# A nanobody against an excisionase

The target is an excisionase from Comamonadaceae.

Target sequence, possibly one domain of the protein: MKSQSLPTPTPKATPEPPSDAADYRWVLLAEHCRRTGETSQMVHTRRKRGIWLDGKHTKLASKKRLYVNIEEYNRWVESQKH

Starting nanobody, numbered sequentially along the chain: QVQLQESGGGLVQAGGSLRLSCAASGRTSSQVYMGWFRQAPGKEREFVTAINVRDGYTNYADSVKGRFTISRDNAKNTAYLQMNSLKPEDTAVYYCAGGFIDGDDDSGLKQYWGQGTQVTVSS

Backbone model:
């Protein structure tokens, strides 16, 4: 005998885009540093100076887990060329 | 301790304007930036704009450039968001955000959020 049926909350599942459209990804700070050659201190210094903004370039998703937005990093790099 | 007091939301017709305010109180000498994010139903919270407290540099999301203007009154520790030429897609809960130096760890920054204010733009 199965347990009682719950009123089904219908999740509003939007299909995720295919993986080849993943330029909007967030990556852990350590992975960002590995990929780019930056140190974590360079990223934190930008945050402390307000050059990078939490919620735009970085996101603190839980304790000790800082993520970097790949698209915003690339956009920021392009803005530095001049 | 930092508190962000928001005001200024409401209902407005497309093409109209609203002005949001966000006043910071508490440990304001460590403030680095103030700004706004917004969240429409069923969507992720997204960046709208921010102003750097030290040099006044402003950032805008592409979707609001030319229509929204952020400014700050240093004496009142208050940021203002003038929203012009509003569109139905601007409908969202707008959250004030502030970044503050927190000297306890290597990251050194903490972001605080206001309670949010509803902006509704009818067509």
């Amino acid at each position: 005998m199965k347990s009682q049926s719950l009123p089904t909350p219908t999740p509003k599942a939007t299909p995720e885009p295919p993986s080849d459209a993943a330029d909007y990804r967030w990556v852990l700070l350590a992975e960002h540093c590995r990929r780019t050659g930056e140190t974590s201190q360079m990223v934190h210094t930008r945050r402390k100076r307000g050059i990078w903004l939490d919620g735009k370039h970085t996101k603190l998703a839980s304790k000790k887990r800082l993520y970097v937005n790949i698209e915003e990093y690339n956009r920021w790099v392009e803005s530095q060329k001049h | 301790q930092v508190q962000l007091q928001e005001s200024g939301g409401g209902l407005v017709q497309a093409g109209g304007s609203l002005r949001l305010s966000c006043a910071a109180s508490g440990r304001t000498s460590s403030q680095v930036y103030m700004g706004w994010f917004r969240q429409a139903p069923g969507k992720e919270r997204e960046f709208v704009t921010a102003i750097n407290v030290r040099d006044g540099y402003t950032n805008y999301a592409d979707s609001v450039k030319g229509r929204f203007t952020i400014s700050r009154d240093n004496a009142k520790n208050t940021a203002y968001l003038q929203m012009n030429s509003l569109k139905p897609e601007d409908t969202a809960v707008y959250y004030c955000a502030g970044g503050f130096i927190d000297g306890d760890d290597d990251s050194g920054l903490k972001q605080y959020w206001g309670q949010g204010t509803q902006v509704t733009v009818s067509s």

All structures and binding outcomes described here are predictions, with no affinity measurements behind them.

## Position 33 and the CDR3 loop

The first candidate carries Y33F in CDR1 and is predicted to weaken binding greatly compared with its parent, the best design so far. The binder's Tyr33 rests against target Leu53 and hydrogen-bonds to the backbone of target Asp54. Phenylalanine keeps the ring but lacks the hydroxyl, and the candidate cannot be placed reliably on the target. This suggests that the hydrogen bond helps hold the nanobody in position.

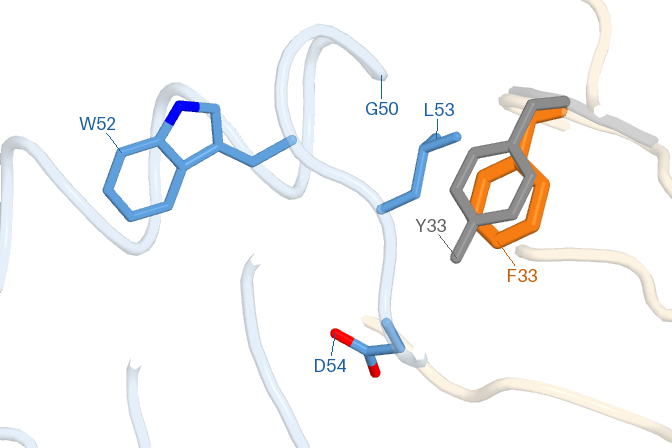
Y33F, with the old side chain in gray, the new one in orange, and target Gly50, Trp52, Leu53 and Asp54 in blue. In every panel, a dashed line is a polar contact in that particular model; the text counts only contacts that most of the models share.

D106T, in CDR3, is computed to be favorable, and this candidate becomes the parent. The binder's Asp106 only grazes target Gln41, His44 and Lys48, and Thr106 retains just the faint contact with His44. Elsewhere, the binder's framework Glu44 comes close to target Asp23, a pairing of like charges that would not ordinarily help. These contacts do not explain the gain.

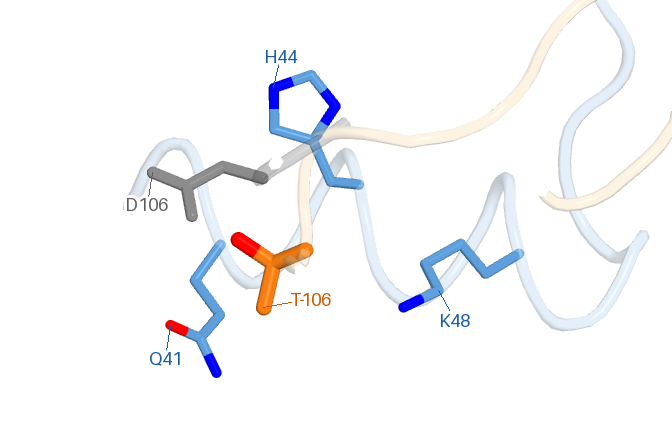
D106T beside target Gln41, His44 and Lys48.

A large loss of binding is predicted for I101A, also in CDR3. The parent's Ile101 lies against target Lys48, a residue whose long hydrocarbon stem offers a nonpolar surface despite its charged tip. With alanine, no dependable binding geometry emerges. A lone methyl group is probably too short to make that contact.

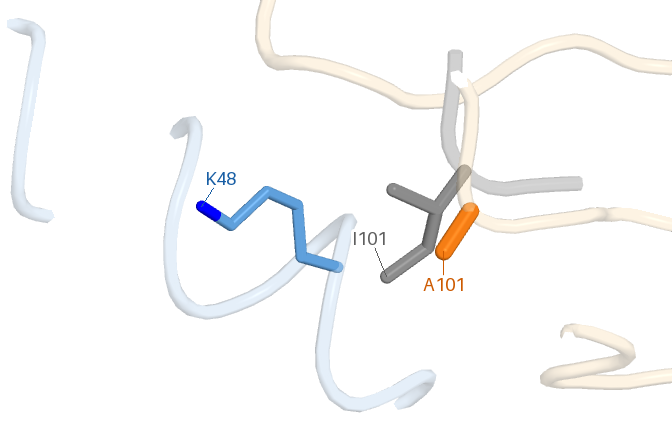
I101A next to target Lys48.

The CDR3 substitution L109F is predicted to strengthen binding and is carried forward with D106T. The binder's Leu109 sits against target Arg47 and hydrogen-bonds to it through its own backbone. Phe109 lacks that bond but spans both Arg47 and Lys48 of the target, and a broad, flat ring plausibly suits these long, positively charged side chains. The binder's Tyr33 also gains contact with target Gly50, while its Asn59 loses contact with target Leu53, so some of the benefit may come from adjustments elsewhere.

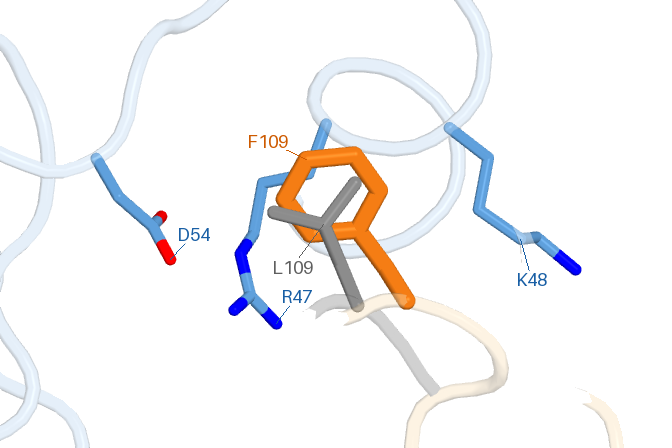
L109F with target Arg47, Lys48 and Asp54.

## The aromatic side chains at 33 and 109

Y33P is computed to be strongly unfavorable against the new parent. Here the binder's Tyr33 touches target Gly50 and Leu53 and still bonds to the backbone of target Asp54, whereas the proline candidate has no well-defined placement. Proline supplies neither the aromatic surface nor the hydroxyl, and its constrained backbone may also distort CDR1.

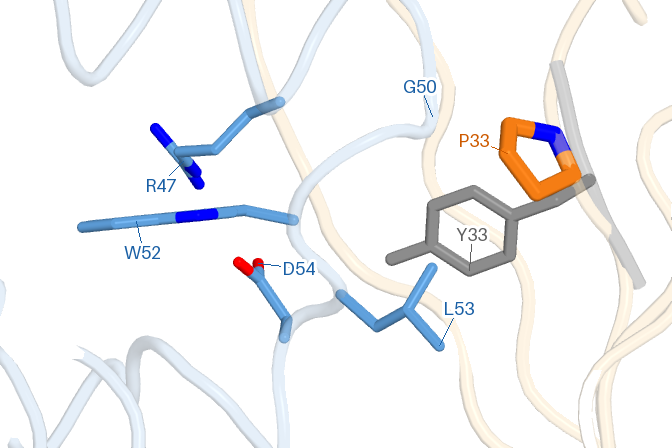
Y33P laid onto the parent's pose, with target Arg47, Gly50, Trp52, Leu53 and Asp54.

Adding a hydroxyl to the CDR3 ring with F109Y is predicted to weaken binding severely. The contacts of binder Phe109 with target Arg47 and Lys48 give way to a complex too uncertain to interpret. One possibility is that the tip of the ring occupies a space with no room for a hydroxyl, or with no partner to replace the water it must shed.

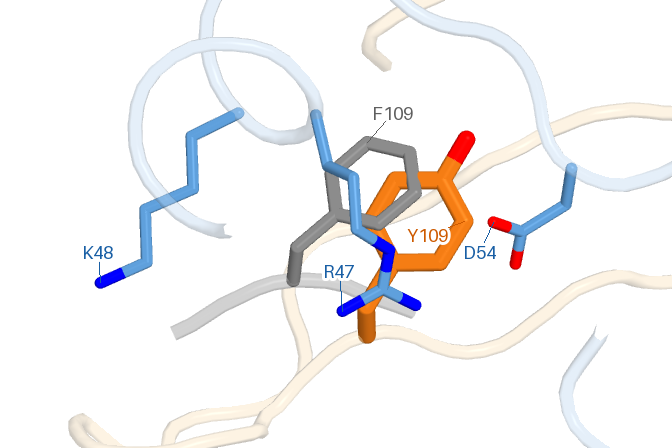
F109Y among target Arg47, Lys48 and Asp54.

Y33F, now made in the parent that carries Thr106 and Phe109, is again computed to be highly unfavorable. The binder's tyrosine contacts target Gly50 and Leu53 and bonds to the target's Asp54 backbone, but phenylalanine yields no trustworthy arrangement. The same result in two backgrounds reinforces the case for that hydrogen bond. Tyrosine and phenylalanine are thus not interchangeable at either site: the predictions favor the hydroxyl at binder position 33 and reject it at 109.

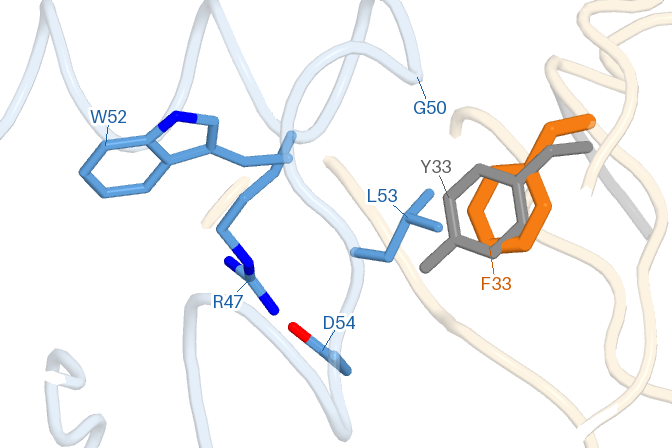
Y33F with target Arg47, Gly50, Trp52, Leu53 and Asp54.

## CDR1 and CDR2 at the end of the target helix

The candidate with V32Q in CDR1 is predicted to bind much more weakly. In the parent, Val32 nestles against target Lys48 and Arg49, where a helix gives way to a loop. With glutamine, the nanobody's position becomes uncertain. Although both target residues are charged, they seem better served by a compact nonpolar neighbor than by a longer, flexible amide.

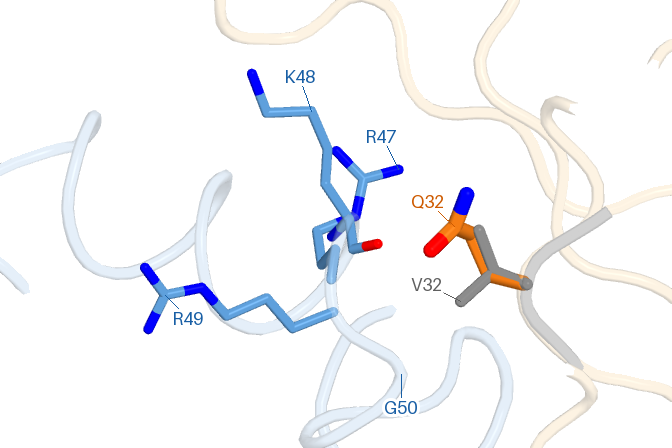
V32Q superimposed on the parent's pose, near target Arg47, Lys48, Arg49 and Gly50.

At the adjacent binder position, Y33T is computed to be very unfavorable. No reliable complex replaces the one in which Tyr33 meets target Gly50, Leu53 and the Asp54 backbone. Threonine has a hydroxyl, but holds it much closer to the main chain. The likely requirement is a hydroxyl presented at the distance that the tyrosine ring provides.

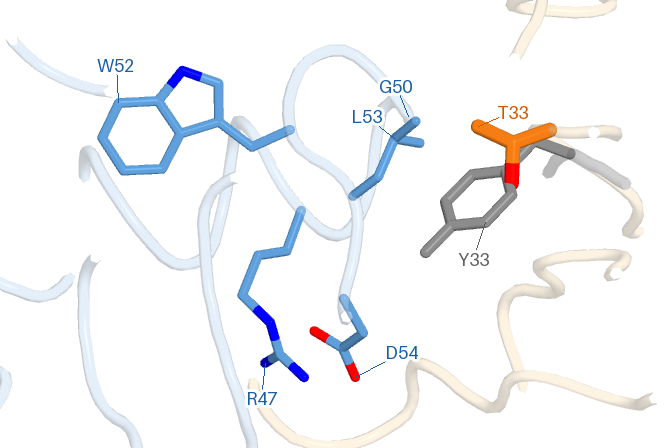
Y33T alongside target Arg47, Gly50, Trp52, Leu53 and Asp54.

In CDR2, N52M is predicted to weaken binding sharply. The binder's Asn52 hydrogen-bonds to the backbone of target Arg49, and the methionine candidate does not settle convincingly on the target. Backbone carbonyls at the end of a helix are often free to accept a hydrogen bond. An asparagine side chain can donate one and a methionine side chain cannot, which may account for the loss.

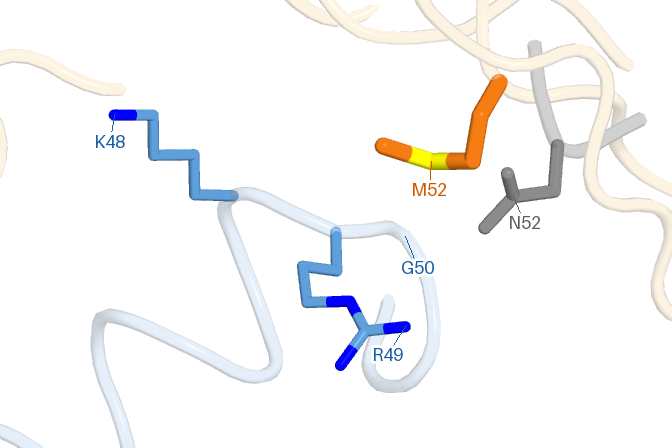
N52M near target Lys48, Arg49 and Gly50.

## CDR3 along the helix face

S107R is computed to be unfavorable. The parent's Ser107 lies against target His44 and forms a hydrogen bond with target Arg47. Arg107 preserves the histidine contact but loses the bond. It also brings positive charge toward an already basic helix, which may add to the cost.

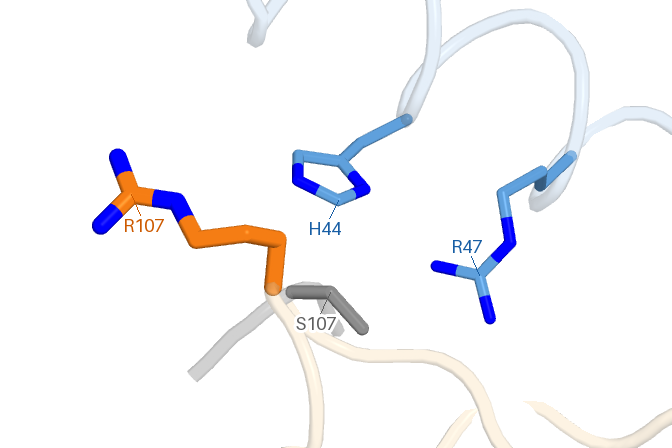
S107R with target His44 and Arg47.

For F109D, the prediction is much weaker binding. An aspartate might seem a natural partner for target Arg47 and Lys48, yet replacing the binder ring that covers them leaves no credible bound orientation. This site appears to reward nonpolar surface more than opposite charge. A short carboxylate offers little of that surface and is costly to remove from water.

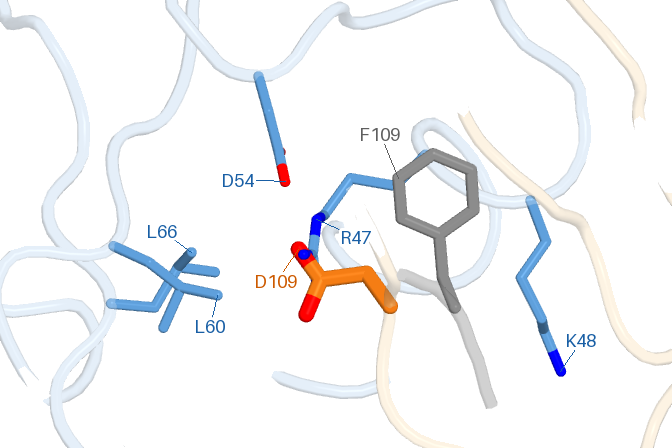
F109D laid onto the parent's pose, with target Arg47, Lys48, Asp54, Leu60 and Leu66.

The substitution I101K is predicted to weaken binding. Where the binder's Ile101 fits against target Lys48, Lys101 makes only a glancing contact, and a new contact between binder Phe109 and target Asp54 does not make up for it. Repulsion between the lysines is a reasonable explanation. The penalty is milder than that of alanine in an earlier parent, perhaps because lysine retains some aliphatic bulk.

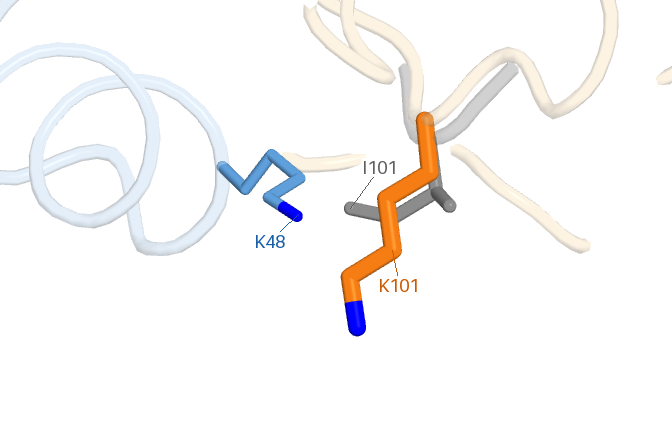
I101K beside target Lys48.

Placing a nonpolar side chain at binder position 107, with S107L, is computed to be unfavorable. Like arginine, leucine keeps the contact with target His44 and gives up serine's hydrogen bond to target Arg47. Since a charged and an uncharged replacement both fall short, the missing bond is a simpler explanation than charge alone.

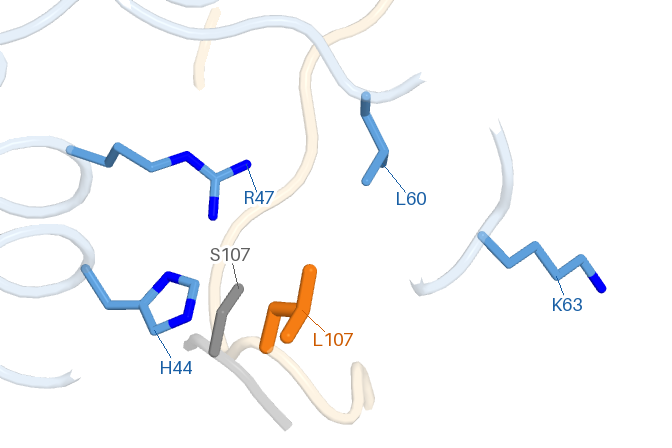
S107L with target His44, Arg47, Leu60 and Lys63.

S107T leaves predicted binding essentially unchanged, and the parent keeps its serine. The binder's Thr107 reproduces both the contact with target His44 and the hydrogen bond to target Arg47. Taken with the arginine and leucine candidates, this points to a small hydroxyl-bearing side chain as the useful feature, with the extra methyl group tolerated.

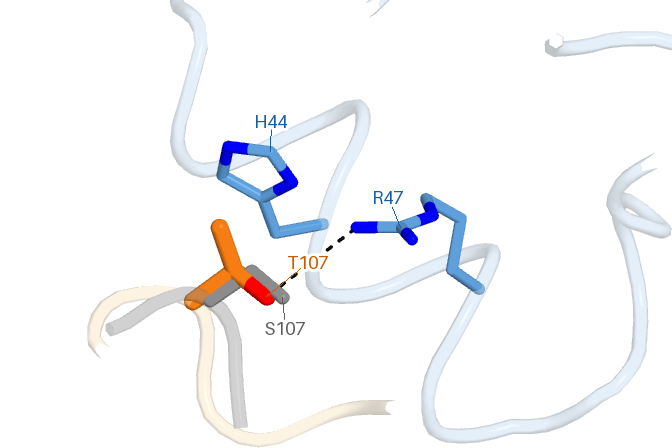
S107T next to target His44 and Arg47.

## Around target Lys48 and the following loop

N59W, in CDR2, is predicted to weaken binding substantially. The binder's Asn59 only brushes target Lys56, whereas Trp59 presses against target Gly50 and Leu53. However, the nanobody shifts on the target, and its Tyr33 loses contact with Gly50. The bulky indole probably competes for the surface that Tyr33 already uses, gaining local contacts at the expense of the overall fit.

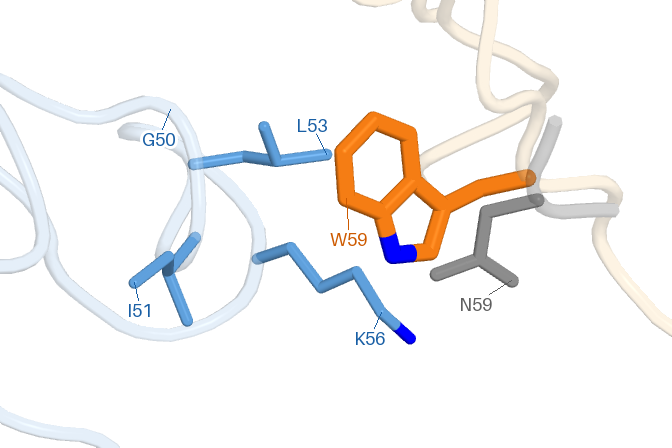
N59W with target Gly50, Ile51, Leu53 and Lys56.

The CDR3 candidate I101Y is computed to be strongly unfavorable. The parent's Ile101 leans on target Lys48, but with tyrosine the complex cannot be modelled with confidence. A long, rigid ring may not fit between the binder loop and the target helix. With alanine and lysine also disfavored, this position seems to select for both moderate size and nonpolar character.

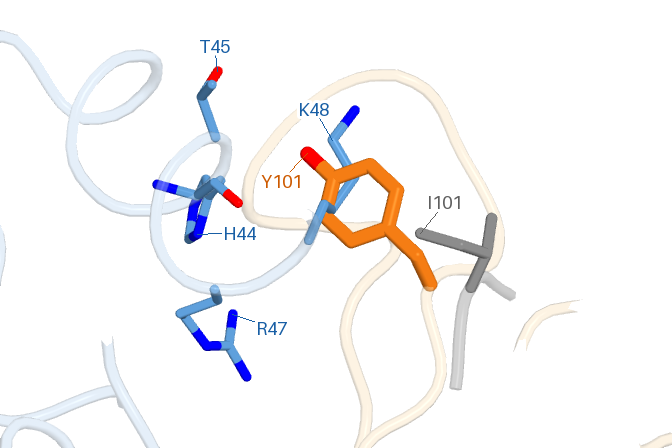
I101Y superimposed on the parent's pose, with target His44, Thr45, Arg47 and Lys48.

Q111S, further along CDR3, is predicted to strengthen binding and is kept. The binder's Gln111 contacts target Asp54 and hydrogen-bonds to its backbone. Ser111 maintains the contact but bonds to the Asp54 side chain instead. The binder's Phe109 now reaches Asp54 as well, while its Tyr33 loses contact with target Gly50. A hydroxyl is a good donor to a carboxylate, and serine has less flexibility to lose on binding than glutamine, so either feature may contribute.

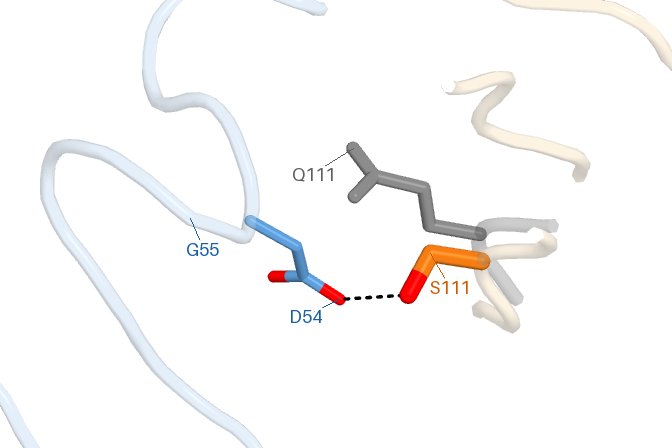
Q111S beside target Asp54 and Gly55.

## The whole interface

The best design combines D106T, L109F and Q111S. It is predicted to bind far more strongly than the starting nanobody, and its interface is modelled with moderate confidence.

Final sequence: QVQLQESGGGLVQAGGSLRLSCAASGRTSSQVYMGWFRQAPGKEREFVTAINVRDGYTNYADSVKGRFTISRDNAKNTAYLQMNSLKPEDTAVYYCAGGFIDGDDTSGFKSYWGQGTQVTVSS

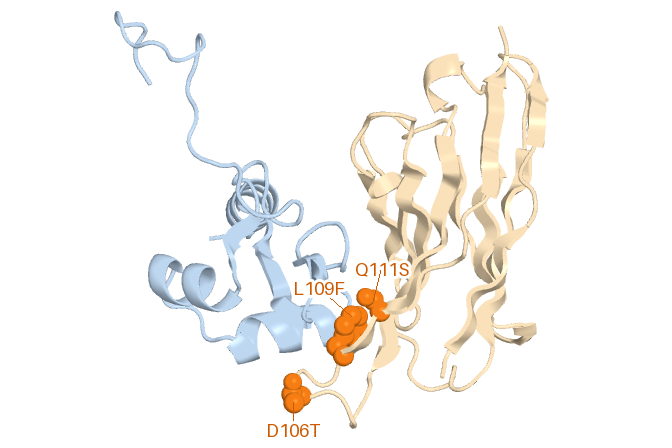
The final complex, with the target in pale blue, the binder in pale orange, and the side chains changed by D106T, L109F and Q111S as orange spheres.

Along the target's basic helix, the predictions favor nonpolar side chains of the right size: a compact valine at binder position 32 against target Lys48 and Arg49, isoleucine at 101 against Lys48, and phenylalanine at 109 across Arg47 and Lys48. The binder's framework adds to the modelled interface, with Phe37, Phe47 and Trp113 covering target Leu53, Gly55 and Lys56 between them, and Glu44 forming a salt bridge with target Arg25. No candidate tests these framework contacts.

The favored polar groups are those placed for a particular hydrogen bond. These are the binder's Tyr33 to the target's Asp54 backbone, Asn52 to the target's Arg49 backbone, serine or threonine at 107 to target Arg47, and Ser111 to the target's Asp54 side chain. Threonine is also preferred to aspartate at binder position 106, for reasons that remain unclear.

The predictions argue against removing the hydrogen-bonding groups at binder positions 33, 52 and 107, even by a substitution as conservative as Y33F. They also disfavor polar or charged replacements at 32, 101 and 109, a much smaller or larger side chain at 101, and a bulky ring at 59.